An exposed β-strand flanked by helices poses a mixed chemical problem: a binder has to accommodate polar backbone groups, aromatic rings and acidic side chains, all within one patch. That was the situation at this site on human ADP-ribosylation factor 5, and the binder was a 126-residue nanobody.

Target sequence: GLTVSALFSRIFGKKQMRILMVGLDAAGKTTILYKLKLGEIVTTIPTIGFNVETVEYKNICFTVWDVGGQDKIRPLWRHYFQNTQGLIFVVDSNDRERVQESADELQKMLQEDELRDAVLLVFANKQDMPNAMPVSELTDKLGLQHLRSRTWYVQATCATQGTGLYDGLDWLSHELSKR

Starting nanobody: DVQLVESGGGLVQAGGSLRVSCAASGRTSDIFAMGWFRQAPGKEREFVAAIFWLSGSTYYADSVKGRFTISRDSAKNTVYLQMNSLKPEDTAVYYCAAATGGRGYFPKDEEIYDYWGQGTQVTVSS

Here is the predicted structure of the unmutated complex.
Amino acid sequence: GLTVSALFSRIFGKKQMRILMVGLDAAGKTTILYKLKLGEIVTTIPTIGFNVETVEYKNICFTVWDVGGQDKIRPLWRHYFQNTQGLIFVVDSNDRERVQESADELQKMLQEDELRDAVLLVFANKQDMPNAMPVSELTDKLGLQHLRSRTWYVQATCATQGTGLYDGLDWLSHELSKR
Amino acid sequence: DVQLVESGGGLVQAGGSLRVSCAASGRTSDIFAMGWFRQAPGKEREFVAAIFWLSGSTYYADSVKGRFTISRDSAKNTVYLQMNSLKPEDTAVYYCAAATGGRGYFPKDEEIYDYWGQGTQVTVSS
């Protein structure tokens, strides 16, 4: 079957890189990380309210945390922006009440100078839910059509079933291989 | 510089079946997904089906689910659309499209597909 190794073989010869995976709590980030079976997940807690999960896979460091929360912890995020080539933003497609908060957090991340060149993959997660926002609606609400210079892509996923995860990562690997 | 050539269109009676093909040539290693769109006279072009090249994952418009099947032959760089239980409203020019990069959302956003074929006519008589 298809594996992360097969998908990312295109970029294994490149320099060490980080791929960030972020989004609001309960969006499904931890489920995605475990579904990818990348190896040992190491949890770091730089301060109360900021939990970071990291897994090393060949030349790639996957780093995961919840966005939102207190402004005072945001400066600590910048430690993890170095060498970041890919940004995966996970959104709960069924959480209409917090979609604007997700959009606001995404825009803040995209304004960071150290992330200006990162390729953006959005996982529109929980698309199996009957009232989930269609991907086109989510794309509009996140404001992605207004990004002029950013490479971005939205993939429908169901993390618990693993659906769409490898397709999104295939796109990401393809885009990163061009750099 | 990917070239896409559709074939297999034609006239078929309602309830019948037809298979269209799209052969890709050129820099085909850049393709991560291929799809089919269709345009009926006087209407906007609409999504029909798509397939990821590596994984084989398939996606369908609601109007064709259960009736159409998209598949690929990696050795021939060819994608197929098997159309069963055809209806007069399926009458359209069917376009093959390939995605090698770009930006947008998959599979319905036409902007993610940067190469297009010339189209093949499918006509379903009542």

Numbering runs sequentially along each chain and follows no antibody scheme. All structures and effects on binding were computed predictions, and none was measured. Each mutant was made from the best design so far, which I call the template, and was compared with it.

The first mutant was F52->H in CDR2, where the phenylalanine had rested against the target's D167. In this binder, the change was predicted to boost binding, and the mutant became the template. The histidine lay against the same aspartate, so the contacts alone did not explain the gain. A plausible reading is that a polar ring able to donate hydrogen bonds made a better neighbour for a carboxylate than a phenyl ring did.

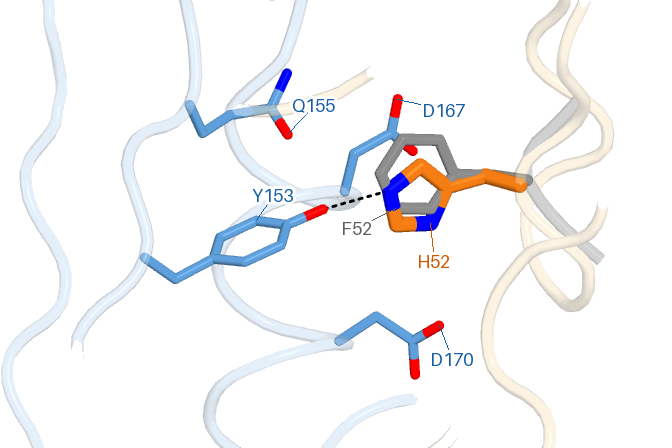
F52->H, with the old side chain in gray, the new one in orange, and target residues Y153, Q155, D167 and D170 in blue. These views use one predicted model apiece and draw its polar contacts as dashes; the text goes by what most predictions agree on, which may be fewer bonds.

Next came R103->S in CDR3. The arginine had hydrogen-bonded to the target backbone at L147, R148 and R150 while leaning on R148 and W152. Against the target, this mutant showed a computed gain in affinity, and S103 joined H52 in the template. The serine kept the contact with W152 and hydrogen-bonded to that residue's backbone. A short side chain bonding directly to the strand may have cost less to hold in place than a long, flexible one reaching for the neighbouring residues.

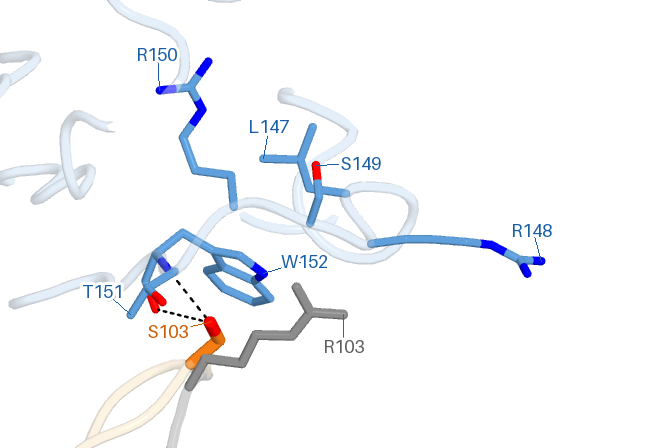
R103->S beside the target stretch from L147 to W152.

D109->T changed a CDR3 aspartate that had no lasting contact with the target. With this change, the modelled complex seemed more loosely bound, so D109 stayed. The threonine made no steady contact either, which left the loss unexplained at the interface. An effect on the shape of the loop was possible.

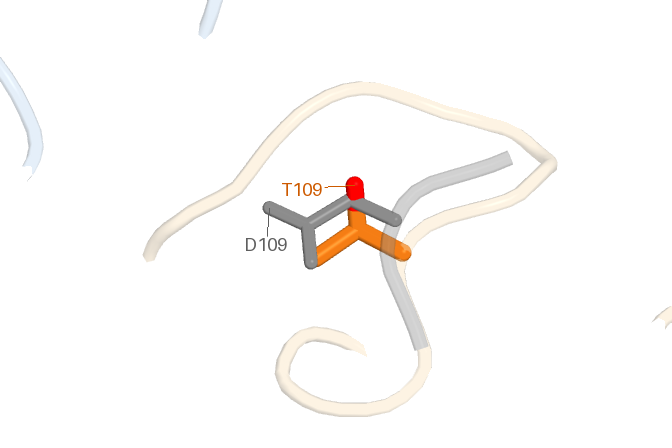
D109->T, with no target residue near enough to be drawn.

S57->H replaced a CDR2 serine that only grazed the target's D167. Predicted affinity following the change turned out about the same, and the template kept its serine. The histidine did form a hydrogen bond to D167. Perhaps that bond only repaid the cost of stripping water from the two partners.

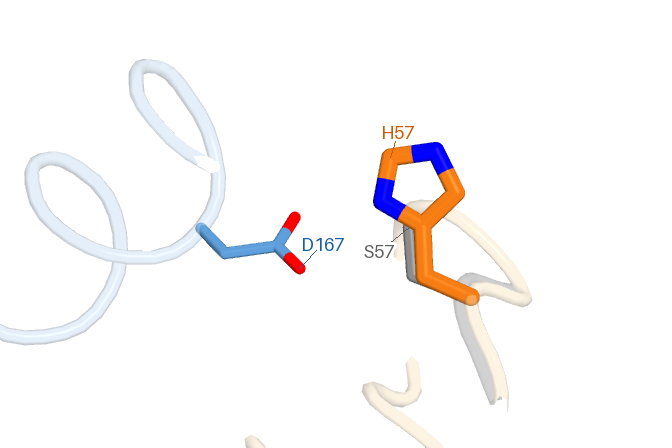
S57->H next to target residue D167.

G104->D altered a CDR3 glycine whose backbone was hydrogen-bonded to the backbone of the target's W152 and V154. In this binder, the change was predicted to reduce binding severely, and it was dropped. The mutant could not be placed reliably on the target, so there were no new contacts to read. The close approach of the two backbones probably left little room for a side chain.

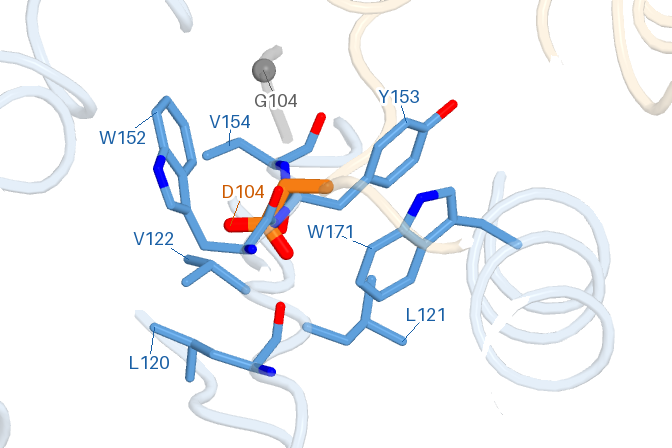
G104->D laid onto the template's pose, among target residues including L120, V122, W152, Y153, V154 and W171.

In CDR1, D30->E lengthened a residue that hydrogen-bonded through its backbone to the target's H174. The mutant showed essentially no change in computed affinity and was not carried forward. The glutamate made the same bond, as one might expect when the contact belongs to the main chain and the charge is conserved.

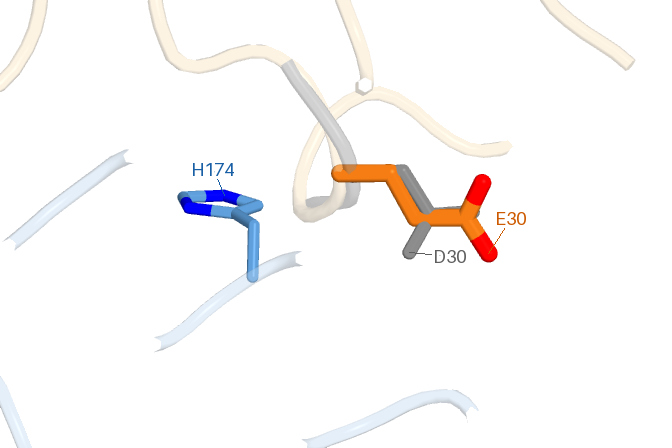
D30->E alongside target residue H174.

S103->V returned to the serine that touched the target's W152 and bonded to its backbone. With valine there, the predicted complex seemed more loosely bound, and serine was retained. The valine sat against the target's T151 and W152 but had no hydroxyl to make the hydrogen bond. Elsewhere, the binder's G102 lost its backbone bond to the target's E175, while the binder's S57 gained a bond to D167. Since serine outdid both arginine and valine, the position appeared to suit a residue that was both small and polar.

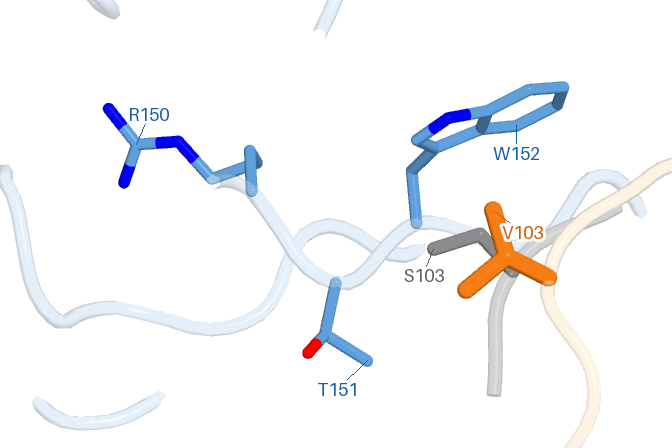
S103->V with target residues R150, T151 and W152.

Y105->W enlarged a CDR3 ring that lay across the target's V135, S136, T139 and V154. Modelled affinity afterwards turned out more or less unchanged, so the template kept tyrosine. The tryptophan covered the same residues. Apparently the tyrosine already spanned the useful part of this patch between helix and strand.

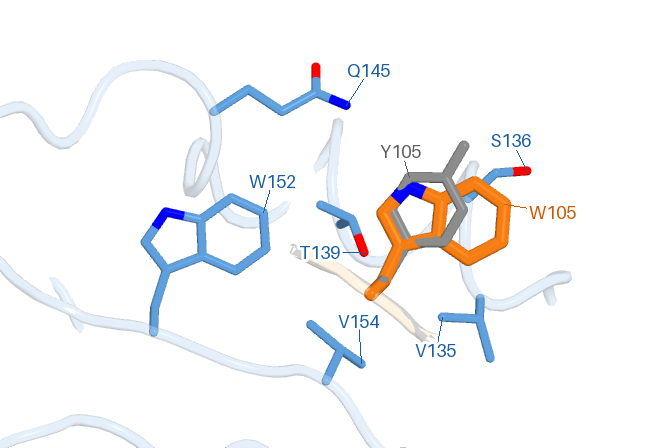
Y105->W against target residues V135, S136, T139, Q145, W152 and V154.

G102->K put a long, charged side chain on a CDR3 glycine whose backbone hydrogen-bonded to the target's W171 and E175. In this binder, the change reduced predicted binding and was set aside. The lysine only brushed the target's W152 and W171, and the backbone bonds were gone, although the binder's S57 picked up a bond to D167. No salt bridge to E175 appeared. The side chain probably shifted the loop out of the position that glycine allowed.

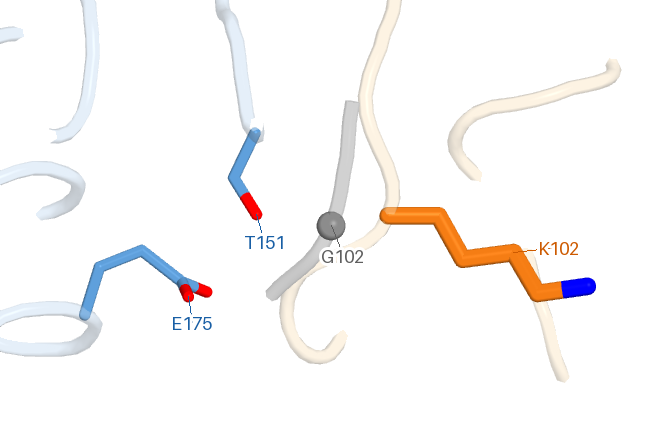
G102->K near target residues T151 and E175.

H52->R revisited CDR2. In the current template, the histidine nestled against the target's D167 and D170, hydrogen-bonding to both side chains and to the backbone of D167. The mutant showed no real change in predicted affinity, and H52 stayed.

The arginine kept the contact with D167 and the bond to its backbone, but its other hydrogen bonds went to the target's Y153 and Q155. Meanwhile the binder's F106 lost its backbone pairing with the target's V154, so gains and losses may have cancelled. Taken together, the three residues tried at position 52 suggested a preference for a hydrogen-bond donor beside this acidic patch.

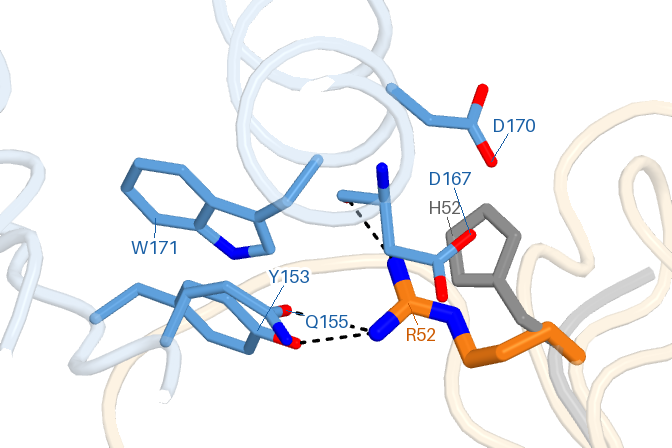
H52->R among target residues Y153, Q155, D167, D170 and W171.

G104->R replaced the glycine that paired with the target backbone at W152 and V154, this time with a positive residue. The computed complex seemed far more loosely bound, and the template was left alone. No trustworthy binding arrangement emerged. With opposite charges faring alike, lack of space or a need for glycine's backbone angles looked a likelier cause than electrostatics.

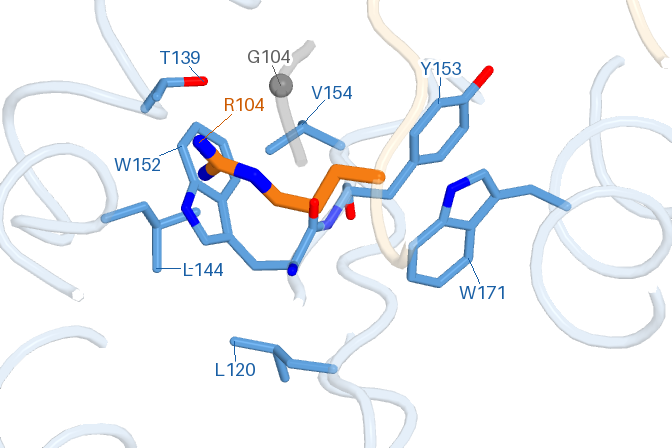
G104->R laid onto the template's pose, with target residues including L120, T139, L144, W152 and V154.

F106->H changed a CDR3 phenylalanine that rested on the target's Y153 and paired, backbone to backbone, with V154. Predicted affinity following this change turned out much lower, and F106 was kept. The histidine made only glancing contact with Y153 and V154. In CDR2, H52 lost its hold on the target's D170 and Y59 lost its bond to D167. New contacts from the binder's S57 to D167 and from its Y105 to W152 did not compensate.

The same swap had helped at position 52, but there the ring faced a carboxylate. Here it faced a tyrosine, which the larger, more hydrophobic phenyl ring probably suited better.

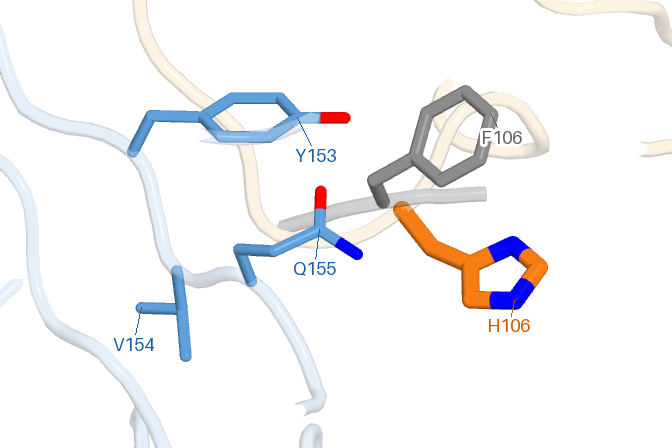
F106->H beside target residues Y153, V154 and Q155.

S55->D changed a CDR2 serine that hydrogen-bonded to the target's D167. In this binder, the change was predicted to reduce binding sharply, so serine remained. The mutant had no dependable position on the target. The likely trouble was that a hydrogen-bond donor had become a negative charge right beside another negative charge.

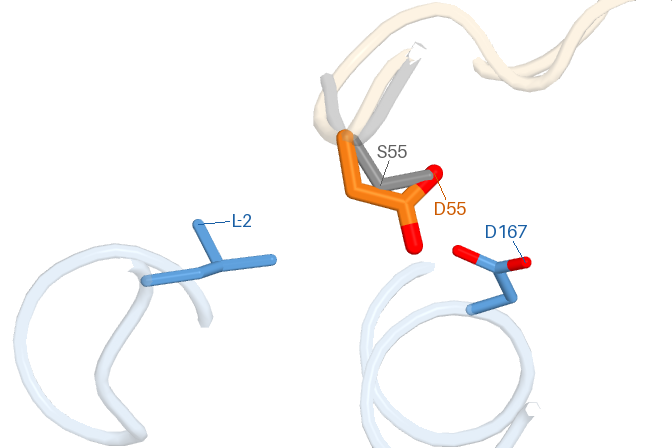
S55->D laid onto the template's pose, near target residues L2 and D167.

F32->L swapped a CDR1 ring, which had lain against the target's Y153 and W171, for a branched aliphatic group. This mutant showed a predicted gain in affinity and became the template, now carrying L32, H52 and S103. The leucine kept W171, gave up Y153 and reached the target's H174, while the binder's Y59 gained a hydrogen bond to Q155. The smaller hydrophobic side chain may have fitted the helix face better and let neighbouring residues settle.

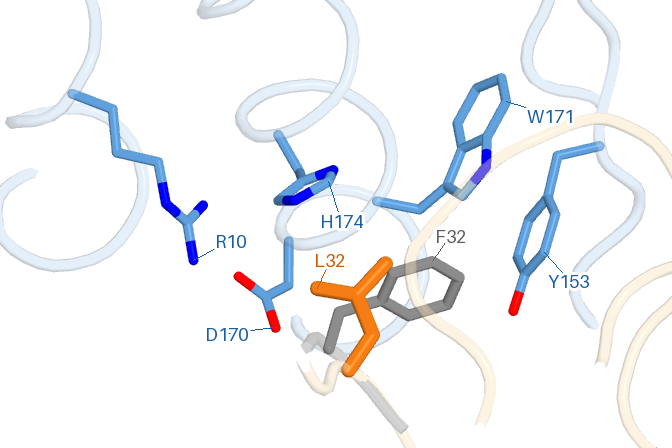
F32->L with target residues R10, Y153, D170, W171 and H174.

On this template, G104->H put a ring on the glycine that still bonded to the main chain of the target's W152 and V154. With histidine there, the modelled complex seemed much more loosely bound, and the change was discarded. Its placement was too uncertain to assign contacts. A largely neutral side chain had now behaved like the charged ones, which supported a geometric explanation.

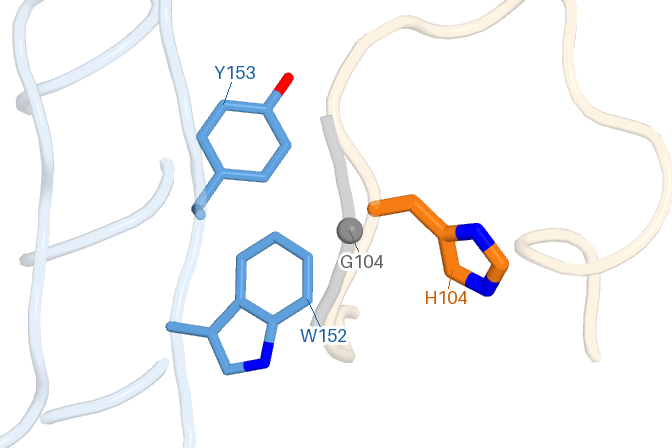
G104->H next to target residues W152 and Y153.

Y105->F removed the hydroxyl from the tyrosine covering the target's V135, S136, T139 and V154. Computed affinity turned out about the same, and tyrosine stayed. The phenylalanine touched the same residues. Because all three aromatics fared alike, the ring surface seemed to matter more than the hydroxyl or the exact size.

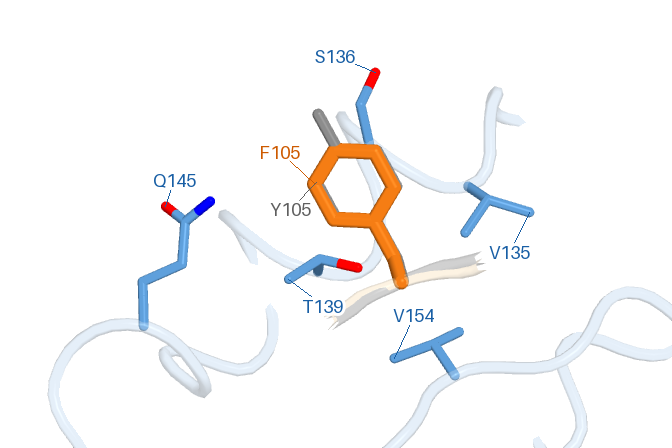
Y105->F against target residues V135, S136, T139, Q145 and V154.

G104->R was then made again, now with L32 present, at the glycine paired with the target's W152 and V154. In this binder too, it greatly reduced predicted binding, and glycine was kept. Once more the nanobody could not be positioned with confidence. The change in CDR1 had apparently done nothing to relax the constraint on CDR3.

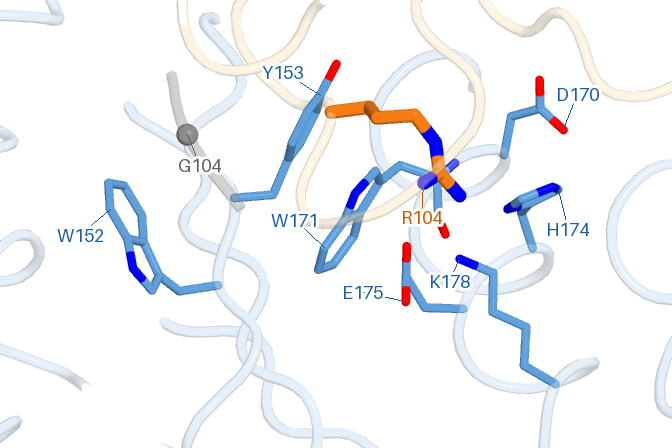
G104->R laid onto the template's pose, with target residues including W152, Y153, W171, H174 and E175.

F106->V put a short, branched side chain in place of the ring that met the target's Y153, at the residue whose backbone bonded to V154. The mutant showed a large loss in predicted affinity and was not kept. The valine scarcely reached Y153, and the backbone bond disappeared. The binder's H52 also lost hydrogen bonds to the target's D167 and D170, along with its packing against D170. Since valine and histidine both fared badly, neither hydrophobicity nor a ring seemed sufficient alone. Phenylalanine offered both, and may have helped keep CDR2 seated as well.

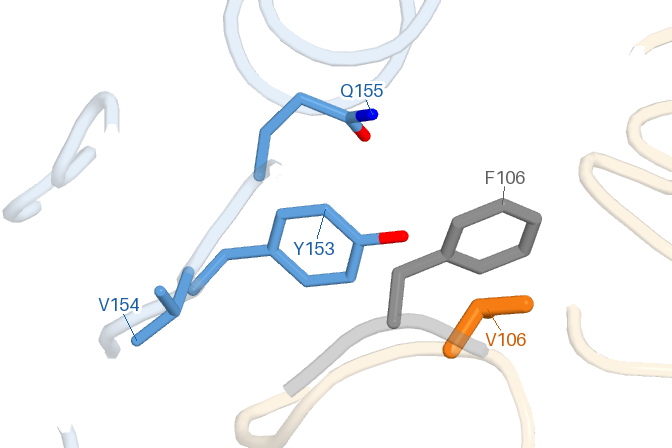
F106->V beside target residues Y153, V154 and Q155.

The best design overall combined F32->L, F52->H and R103->S. It was predicted to bind far better than the starting nanobody, and its interface was modelled with confidence.

Final sequence: DVQLVESGGGLVQAGGSLRVSCAASGRTSDILAMGWFRQAPGKEREFVAAIHWLSGSTYYADSVKGRFTISRDSAKNTVYLQMNSLKPEDTAVYYCAAATGGSGYFPKDEEIYDYWGQGTQVTVSS

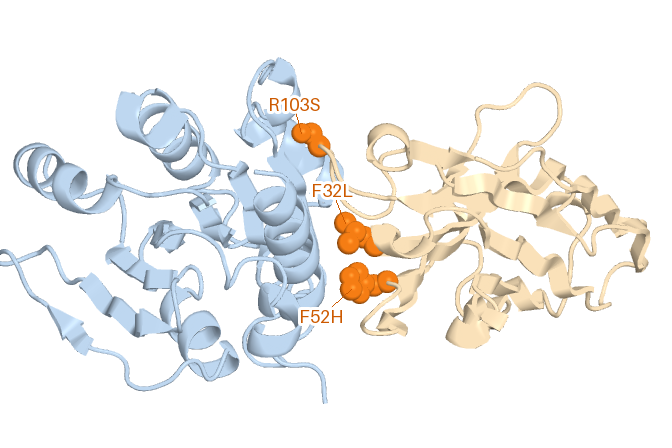
The whole final complex, with the target in pale blue, the binder in pale orange, and the side chains that differ from the start as orange spheres.

For this target, the predictions favored a CDR3 lying closely along the strand from W152 to V154. On the binder, that meant glycine at 104 for backbone pairing and phenylalanine at 106 against the target's Y153. These were supported by glycine at 102, a small hydrogen-bonding residue at 103, and an aromatic at 105, where tyrosine, phenylalanine and tryptophan served about equally. Facing the target's acidic D167 and D170, the predictions favored hydrogen-bond donors in CDR2: histidine or arginine at 52 and serine at 55, with the untested Y59 also bonding to Q155 and D167. Against the target's W171 and H174, they preferred leucine to phenylalanine at binder position 32.

The changes to avoid most were a side chain at binder position 104, an acid at 55, and a smaller or more polar residue at 106. Lysine at 102, valine at 103 and threonine at 109 also cost predicted affinity, while an added hydrogen bond from 57 or a longer acid at 30 brought no computed benefit.